Substitutions in a minibinder against a TRASH domain-containing protein

The starting design is an 81-residue minibinder that rests a helix and a strand against a TRASH domain-containing protein from Sulfolobaceae. All structures and binding outcomes here are computed predictions, not measurements.

Target sequence: MQDPVCKMEVENTTPYRINYRGITYYFCSKGCLDEFKKNLTKYVSPADLNKKIDVKIVYCRPCKYMDRALNLARDILSYFEEVNVELVQGDRGILDIYVNDELVFSRYIEKRFPESEEILKSIGQKLQLARQS

Starting binder: GEIEELKELAREFLASGGPEDVGGAMPIVRFILKDDEMSRRMKEESPEIYSYIDPSDDTIILSRETLKEIVKTFLKIVEEQ

Predicted complex (target, then binder):
């Protein structure tokens, strides 16, 4: 992993790290971590800043799943900087979650409701994998 | 009451100026969606802003930007009472 401040290679085991908008950054020192926090736009790459997160939640309105969908949207919007969340009305017990047009959770498949933490992790993993390093 | 609590949340959300407390906006969205009179007043005040959460459009669109506009419109309406 490369420290975004000083450009040195660092191991992902470093204690100096921060998750910013789903992407984990690693630092060689506390000084670099602190500098990153003070000057995010200087060090976050344009490729990371231009990543758009489009989330679509299809929820059964008659089943009263709207509050669940709103809670999930709240958690997604709180965690990620550049995100748009569409809540789309459906029926027949649906609760499907798409991230950038990819289905990442379906109540029909999983036979349960999603936890916010697992959805946040799924989004973050997609952002991390899209990075070239 | 509930309106006074929502006014306080609206003011806190708008004062933060940043992404850290989106949670303050969601009770306001829930109230607008559940209260027929507030929905009507939101639509009268700003049809464009209300369209982000109008359930007759099948889709609710939430971002930090749409939430700010929704909350500003709500606060304007309730402070005129």
């Amino acid at each position: 992993m490369q420290d975004p401040v000083c450009k040195m290679e660092v191991e992902n085991t470093t204690p100096y790290r921060i998750n910013y908008r789903g992407i984990t950054y690693y630092f060689c020192s506390k000084g670099c971590l602190d500098e990153f926090k003070k000057n995010l736009t200087k060090y976050v790459s344009p490729a990371d800043l231009n990543k758009k997160i489009d989330v679509k939640i299809v929820y059964c309105r008659p089943c009263k799943y709207m509050d669940r969908a709103l809670n999930l949207a709240r958690d997604i919007l709180s965690y990620f900087e550049e995100v748009n969340v569409e809540l789309v009305q459906g029926d027949r017990g649906i609760l499907d979650i798409y991230v950038n047009d990819e289905l990442v959770f379906s109540r029909y498949i999983e036979k349960r409701f999603p936890e916010s933490e697992e959805i946040l992790k799924s989004i973050g993993q997609k952002l991390q994998l899209a990075r070239q390093s | 009451g509930e309106i006074e609590e929502l006014k306080e949340l609206a003011r806190e959300f708008l004062a933060s100026g940043g992404p850290e407390d989106v949670g303050g906006a969601m009770p306001i969205v829930r109230f607008i969606l559940k209260d027929d009179e507030m929905s009507r007043r939101m639509k009268e005040e700003s049809p464009e802003i209300y369209s982000y959460i109008d359930p007759s459009d099948d889709t609710i669109i939430l971002s930090r930007e749409t939430l700010k506009e929704i909350v500003k419109t709500f606060l304007k309406i309730v402070e005129e009472q």

The binder's strand pairs with a target strand, with backbone hydrogen bonds from binder Ile60 and Leu62 to target Leu87 and Val85. On the binder's second helix, Val22 and Met26 cover a helical patch formed by target Leu70, Arg74, Leu77 and Ser78, while binder Arg30 and Lys34 form salt bridges with target Asp67. Below, residues belong to the binder unless marked as the target's.

1. The predicted outcome for P55E, compared with the starting design, is a gain. Loop residue Pro55 makes a backbone hydrogen bond to target Gln89, whereas glutamate forms a salt bridge with target Lys37. The binder also shifts, bringing Val29 onto target Leu70 and Leu33 onto target Met66, though Asp58 loses its backbone bond to target Gln89. The added nonpolar packing may matter more than the charge pair. This variant becomes the current lead.

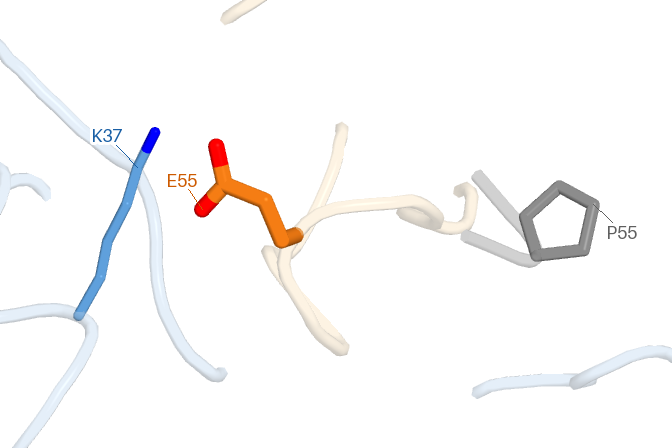
P55E near target Lys37, with the old binder overlaid on the new pose, the old side chain gray, the new one orange and the target residue blue. Here and below, any dashes link polar atoms that lie close in one sampled model; some don't hold up in repeat predictions, and the text doesn't count them.

2. R30E is predicted to be on par with the current lead. Reversing this helix residue's charge replaces the salt bridge to target Asp67 with two neighboring negative charges, while contact with target Leu70 remains. The salt bridge therefore seems to contribute little.

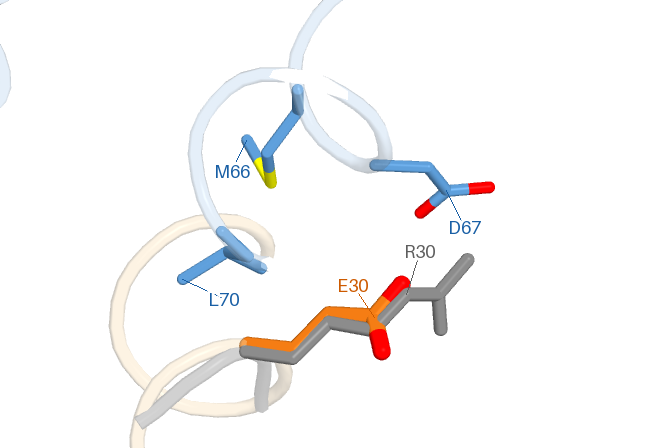
R30E beside target Met66, Asp67 and Leu70.

3. With I61V, modelled target engagement is comparable to the current lead's. Both side chains rest on target Asn84, and both are beta-branched, a shape that suits a strand. Glu55 loses its salt bridge to target Lys37 at no evident net cost.

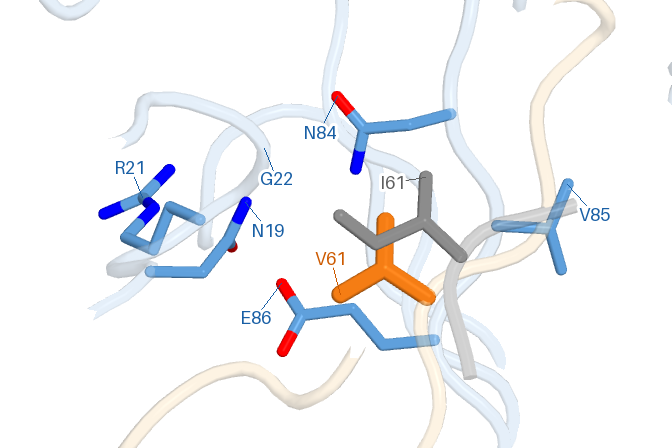
I61V with target Asn84, Val85, Glu86 and nearby residues.

4. The R30Y variant is expected to bind about as well as the current lead. Tyrosine gives up the salt bridge to target Asp67 and lies against target Met66 as well as Leu70. An aromatic ring suits these nonpolar neighbors, but the exchange brings no advantage.

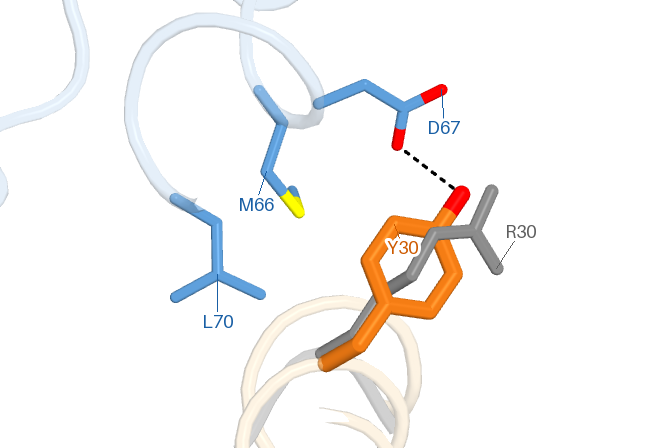
R30Y beside target Met66, Asp67 and Leu70.

5. Predicted binding with E65Q holds. Glu65, in the fifth helix, pairs with target Lys52, while the neutral glutamine only grazes target Glu81. This salt bridge also looks dispensable, perhaps because water competes well for charged groups.

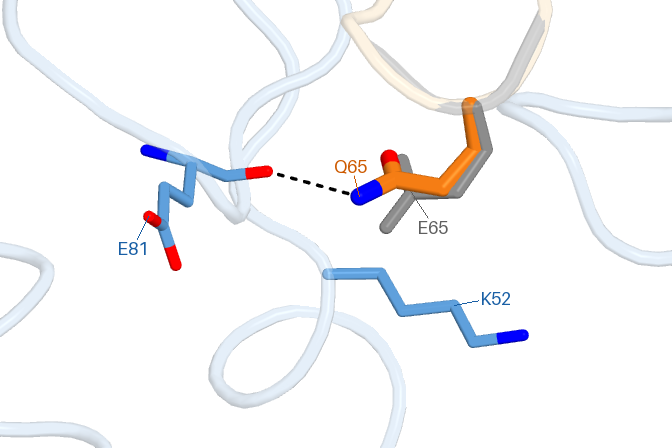
E65Q with target Lys52 and Glu81.

6. Against the current lead, the computed outcome for V22L is a wash. Valine contacts target Arg74 and Leu77, and the longer leucine contacts target Leu77 and Ser78. Either aliphatic side chain appears able to cover this part of the target helix.

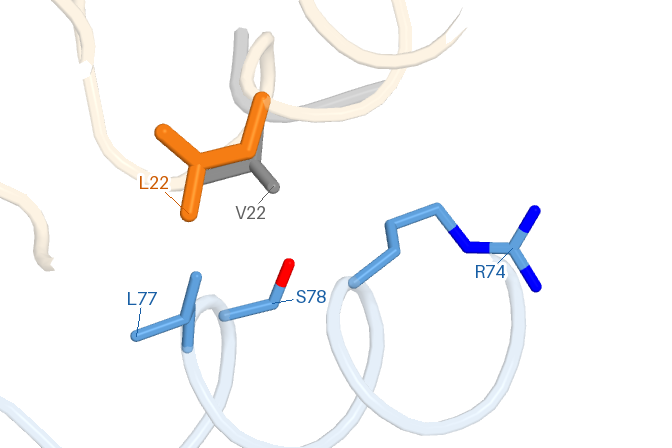
V22L against target Arg74, Leu77 and Ser78.

7. R30I likely matches the current lead in predicted binding. Isoleucine cannot pair with target Asp67 but stays against target Leu70, the contact shared by every side chain tried here so far.

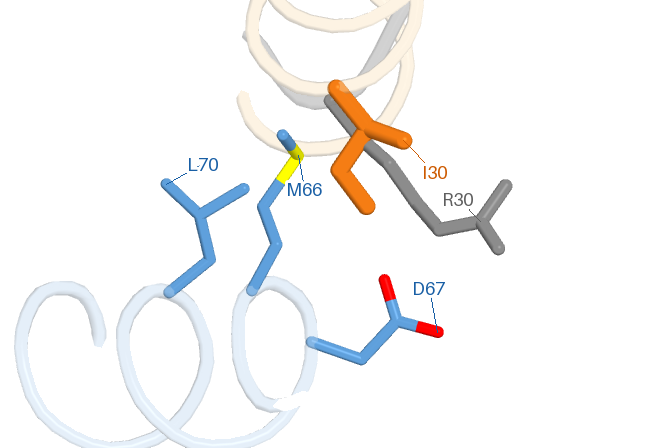
R30I beside target Met66, Asp67 and Leu70.

8. G23A leaves modelled engagement comparable to the current lead's. Gly23 only brushes target Arg74, and alanine's methyl group makes fuller contact. Alanine also generally favors helices, yet neither feature yields a gain.

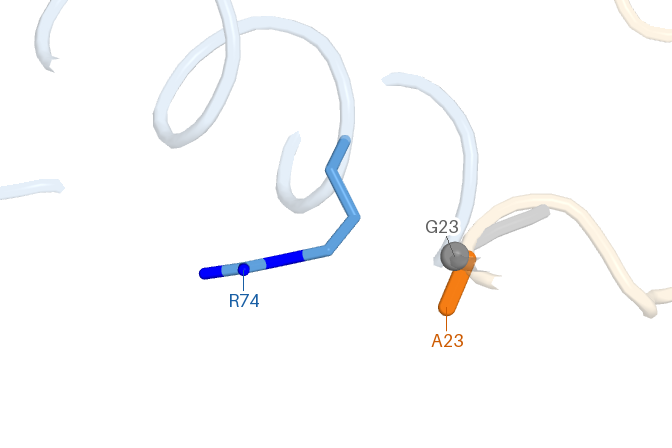
G23A next to target Arg74.

9. The R64Q variant is predicted to bind about as well as the current lead. Arg64 donates hydrogen bonds to the backbone of target Leu77, Ser78 and Phe80, at the end of a helix, and forms a salt bridge with target Glu81. Glutamine keeps the bond to target Leu77 and still leans on target Glu81, which may be enough.

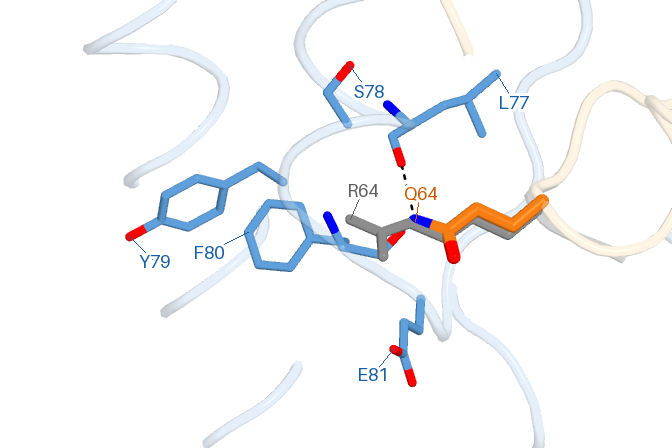
R64Q with target Leu77 through Glu81.

10. Computed binding with L67G worsens sharply. Leu67 only skims target Leu77, and glycine makes no lasting contact, so direct contacts hardly explain the drop. The binder shifts, and Met26 replaces Val29 on target Leu70, while Lys34 leaves target Arg61 and Met66. Plausibly, leucine supports the binder's own fold, and glycine leaves a cavity and loosens the fifth helix.

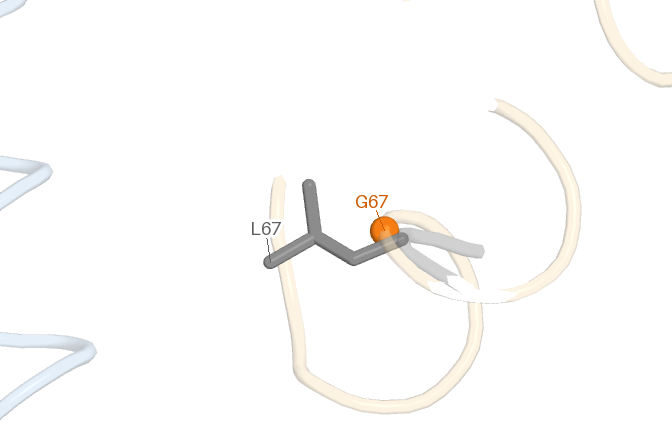
L67G with the old binder overlaid on the new pose and no target residue near enough to draw.

11. The predicted outcome for I60R, relative to the current lead, is a large loss. In the lead, Ile60 lightly touches target Val85, Glu86 and Leu87. Arginine makes a backbone hydrogen bond with target Leu87, so strand pairing survives, but Val29 leaves target Leu70, Tyr52 leaves target Leu40, and Ser51 loses its bond to target Arg21. A long, charged side chain probably fits poorly in this nonpolar setting and disturbs the surrounding packing.

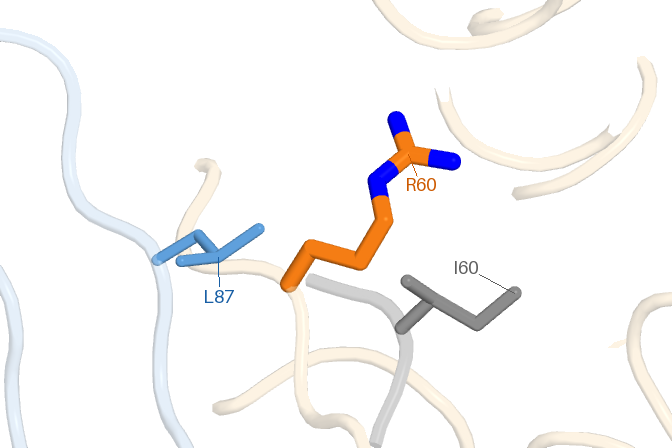
I60R next to target Leu87.

12. G23Y is expected to be on par with the current lead. Tyrosine lies against target Arg74, which glycine scarcely reaches. As with alanine, the added contact brings no benefit, suggesting a roomy position that contributes little.

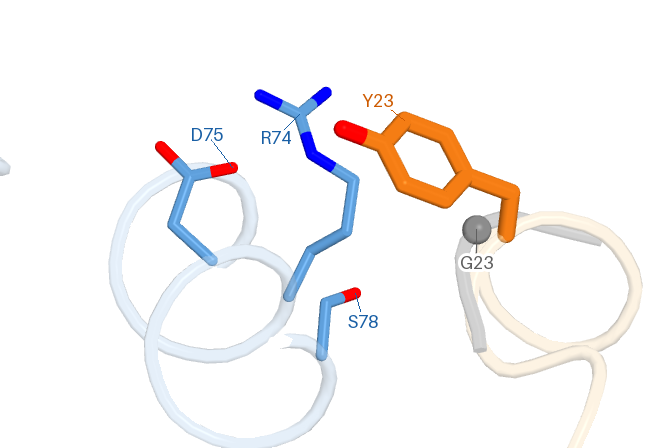
G23Y with target Arg74, Asp75 and Ser78.

13. With D21E, computed engagement stays comparable to the current lead's. Neither acidic side chain holds a contact with the target from this loop, so lengthening it while keeping the charge presumably changes little.

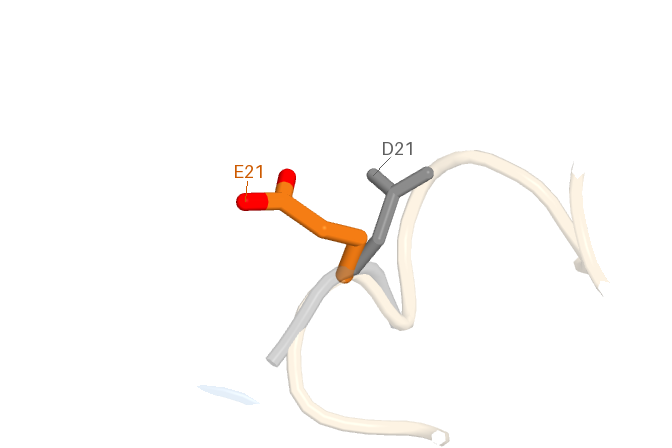
D21E, with no target residue near enough to draw.

14. The E48R variant is modelled to bind about as well as the current lead. Glu48, in the fourth helix, has a backbone hydrogen bond to target Asn19, and arginine has no persistent contact. That bond appears unnecessary.

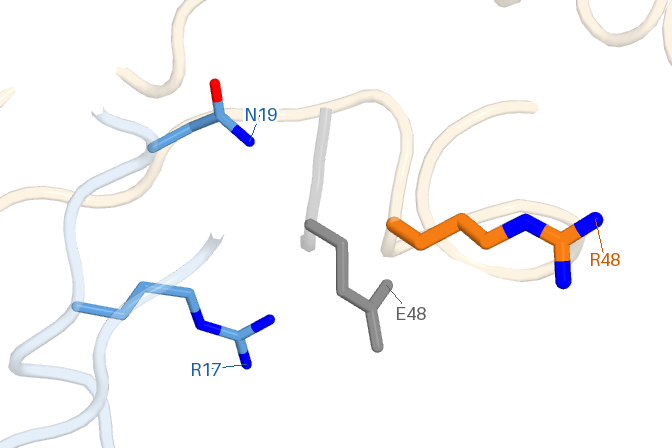
E48R near target Arg17 and Asn19.

15. Predicted binding with D36G improves. Asp36 sits in a loop just within reach of target Arg61, and glycine makes no stable contact, so the benefit is probably indirect. Met26 settles onto target Leu70, and Asp57 and Asp58 gain backbone hydrogen bonds to target Gln89, while Lys34, Glu48 and Ser51 lose contacts. Glycine's backbone freedom may let the helix and strand seat better. This variant, which retains P55E, becomes the current lead.

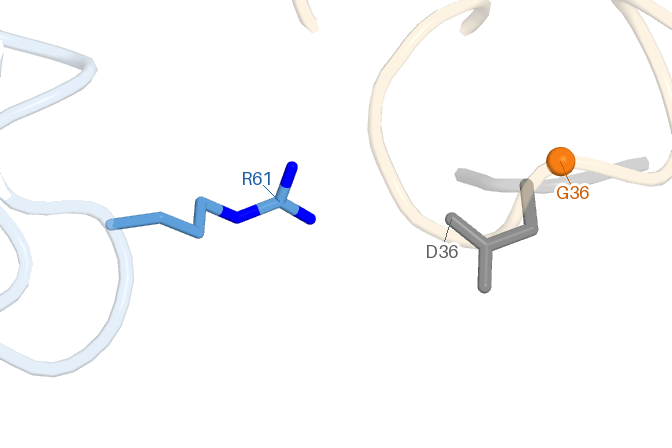
D36G near target Arg61.

16. The computed outcome for D58G, against the new lead, is a loss. Asp58 pairs its backbone with target Gln89, whereas glycine only grazes target Leu87, Val88 and Gln89. Neighboring Asp57 loses its bond to target Gln89 too. Flexibility here probably frays the approach to the strand, which shows how a backbone contact can depend on side chain choice.

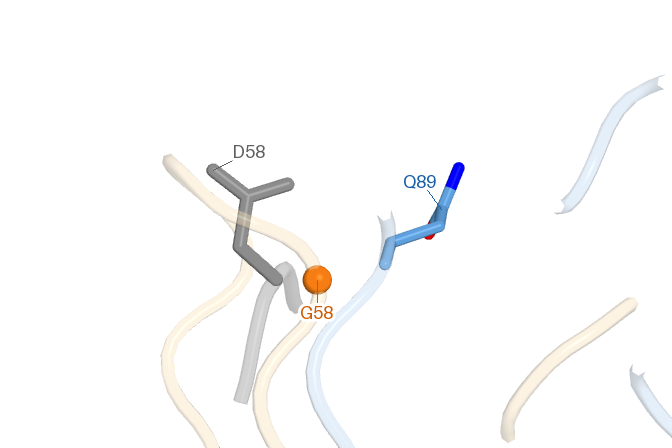
D58G next to target Gln89.

17. S51A is predicted to be level with the current lead. Serine lightly touches target Arg17, Ile18 and Asn19, while alanine rests on target Arg17 and pairs its backbone with target Asn19. Closer contact with this target strand does not translate into a gain.

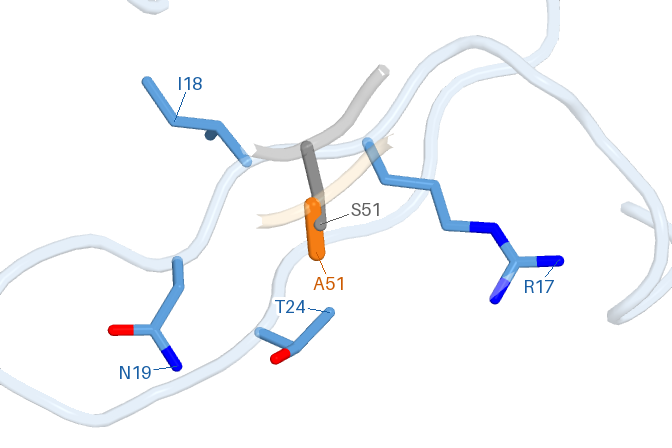
S51A with target Arg17, Ile18, Asn19 and Thr24.

18. R30V reduces modelled engagement relative to the current lead. Valine keeps contact with target Leu70 but loses both packing and the salt bridge with target Asp67. Elsewhere, Ser63 leaves target Asn84 and Glu65 leaves target Lys52. The missing bridge at position 30 is an incomplete explanation, since glutamate, tyrosine and isoleucine are tolerated in the earlier lead. Valine's short reach and low helix preference may matter, or D36G may make the position more sensitive.

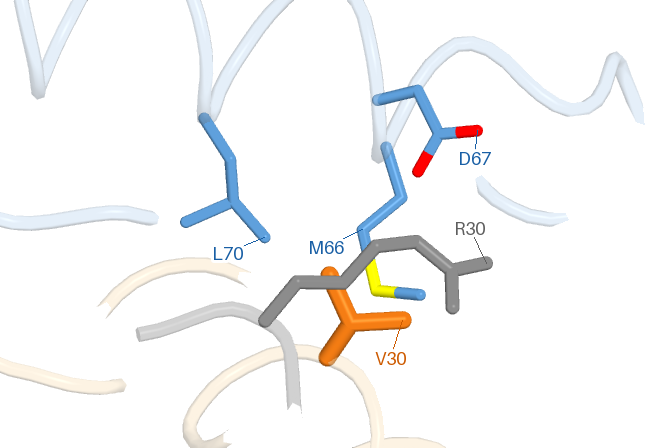
R30V beside target Met66, Asp67 and Leu70.

The best design overall is P55E/D36G, which has a confidently modelled interface and is predicted to bind better than the start.

Final binder: GEIEELKELAREFLASGGPEDVGGAMPIVRFILKDGEMSRRMKEESPEIYSYIDESDDTIILSRETLKEIVKTFLKIVEEQ

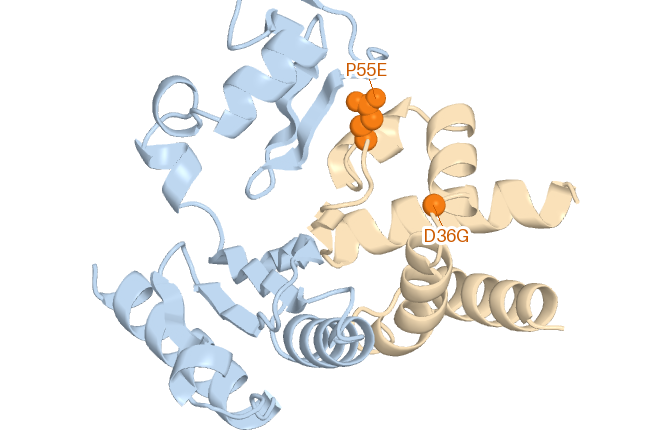
The final complex, with the target pale blue, the binder pale orange and the P55E/D36G positions as orange spheres.

The predictions favor a binder that pairs with the target strand from Val85 to Gln89 and covers target Met66, Leu70 and Leu77 with a helix. On the binder, that means nonpolar Ile60 and Leu62 in the strand, a residue less flexible than glycine at 58, and nonpolar side chains at helix positions 22, 26, 29 and 33, although 26, 29, 33 and 62 are untested. Position 64 suits a hydrogen bond donor, either arginine or glutamine, facing the end of the target helix.

Both predicted gains come from binder loops, where Glu55 and Gly36 seem to improve how the interface seats. Individual salt bridges and extra contact at positions 23 or 51 count for little. The changes to avoid are arginine at 60 and glycine at 67 above all, followed by glycine at 58 and, at least alongside Gly36, valine at 30.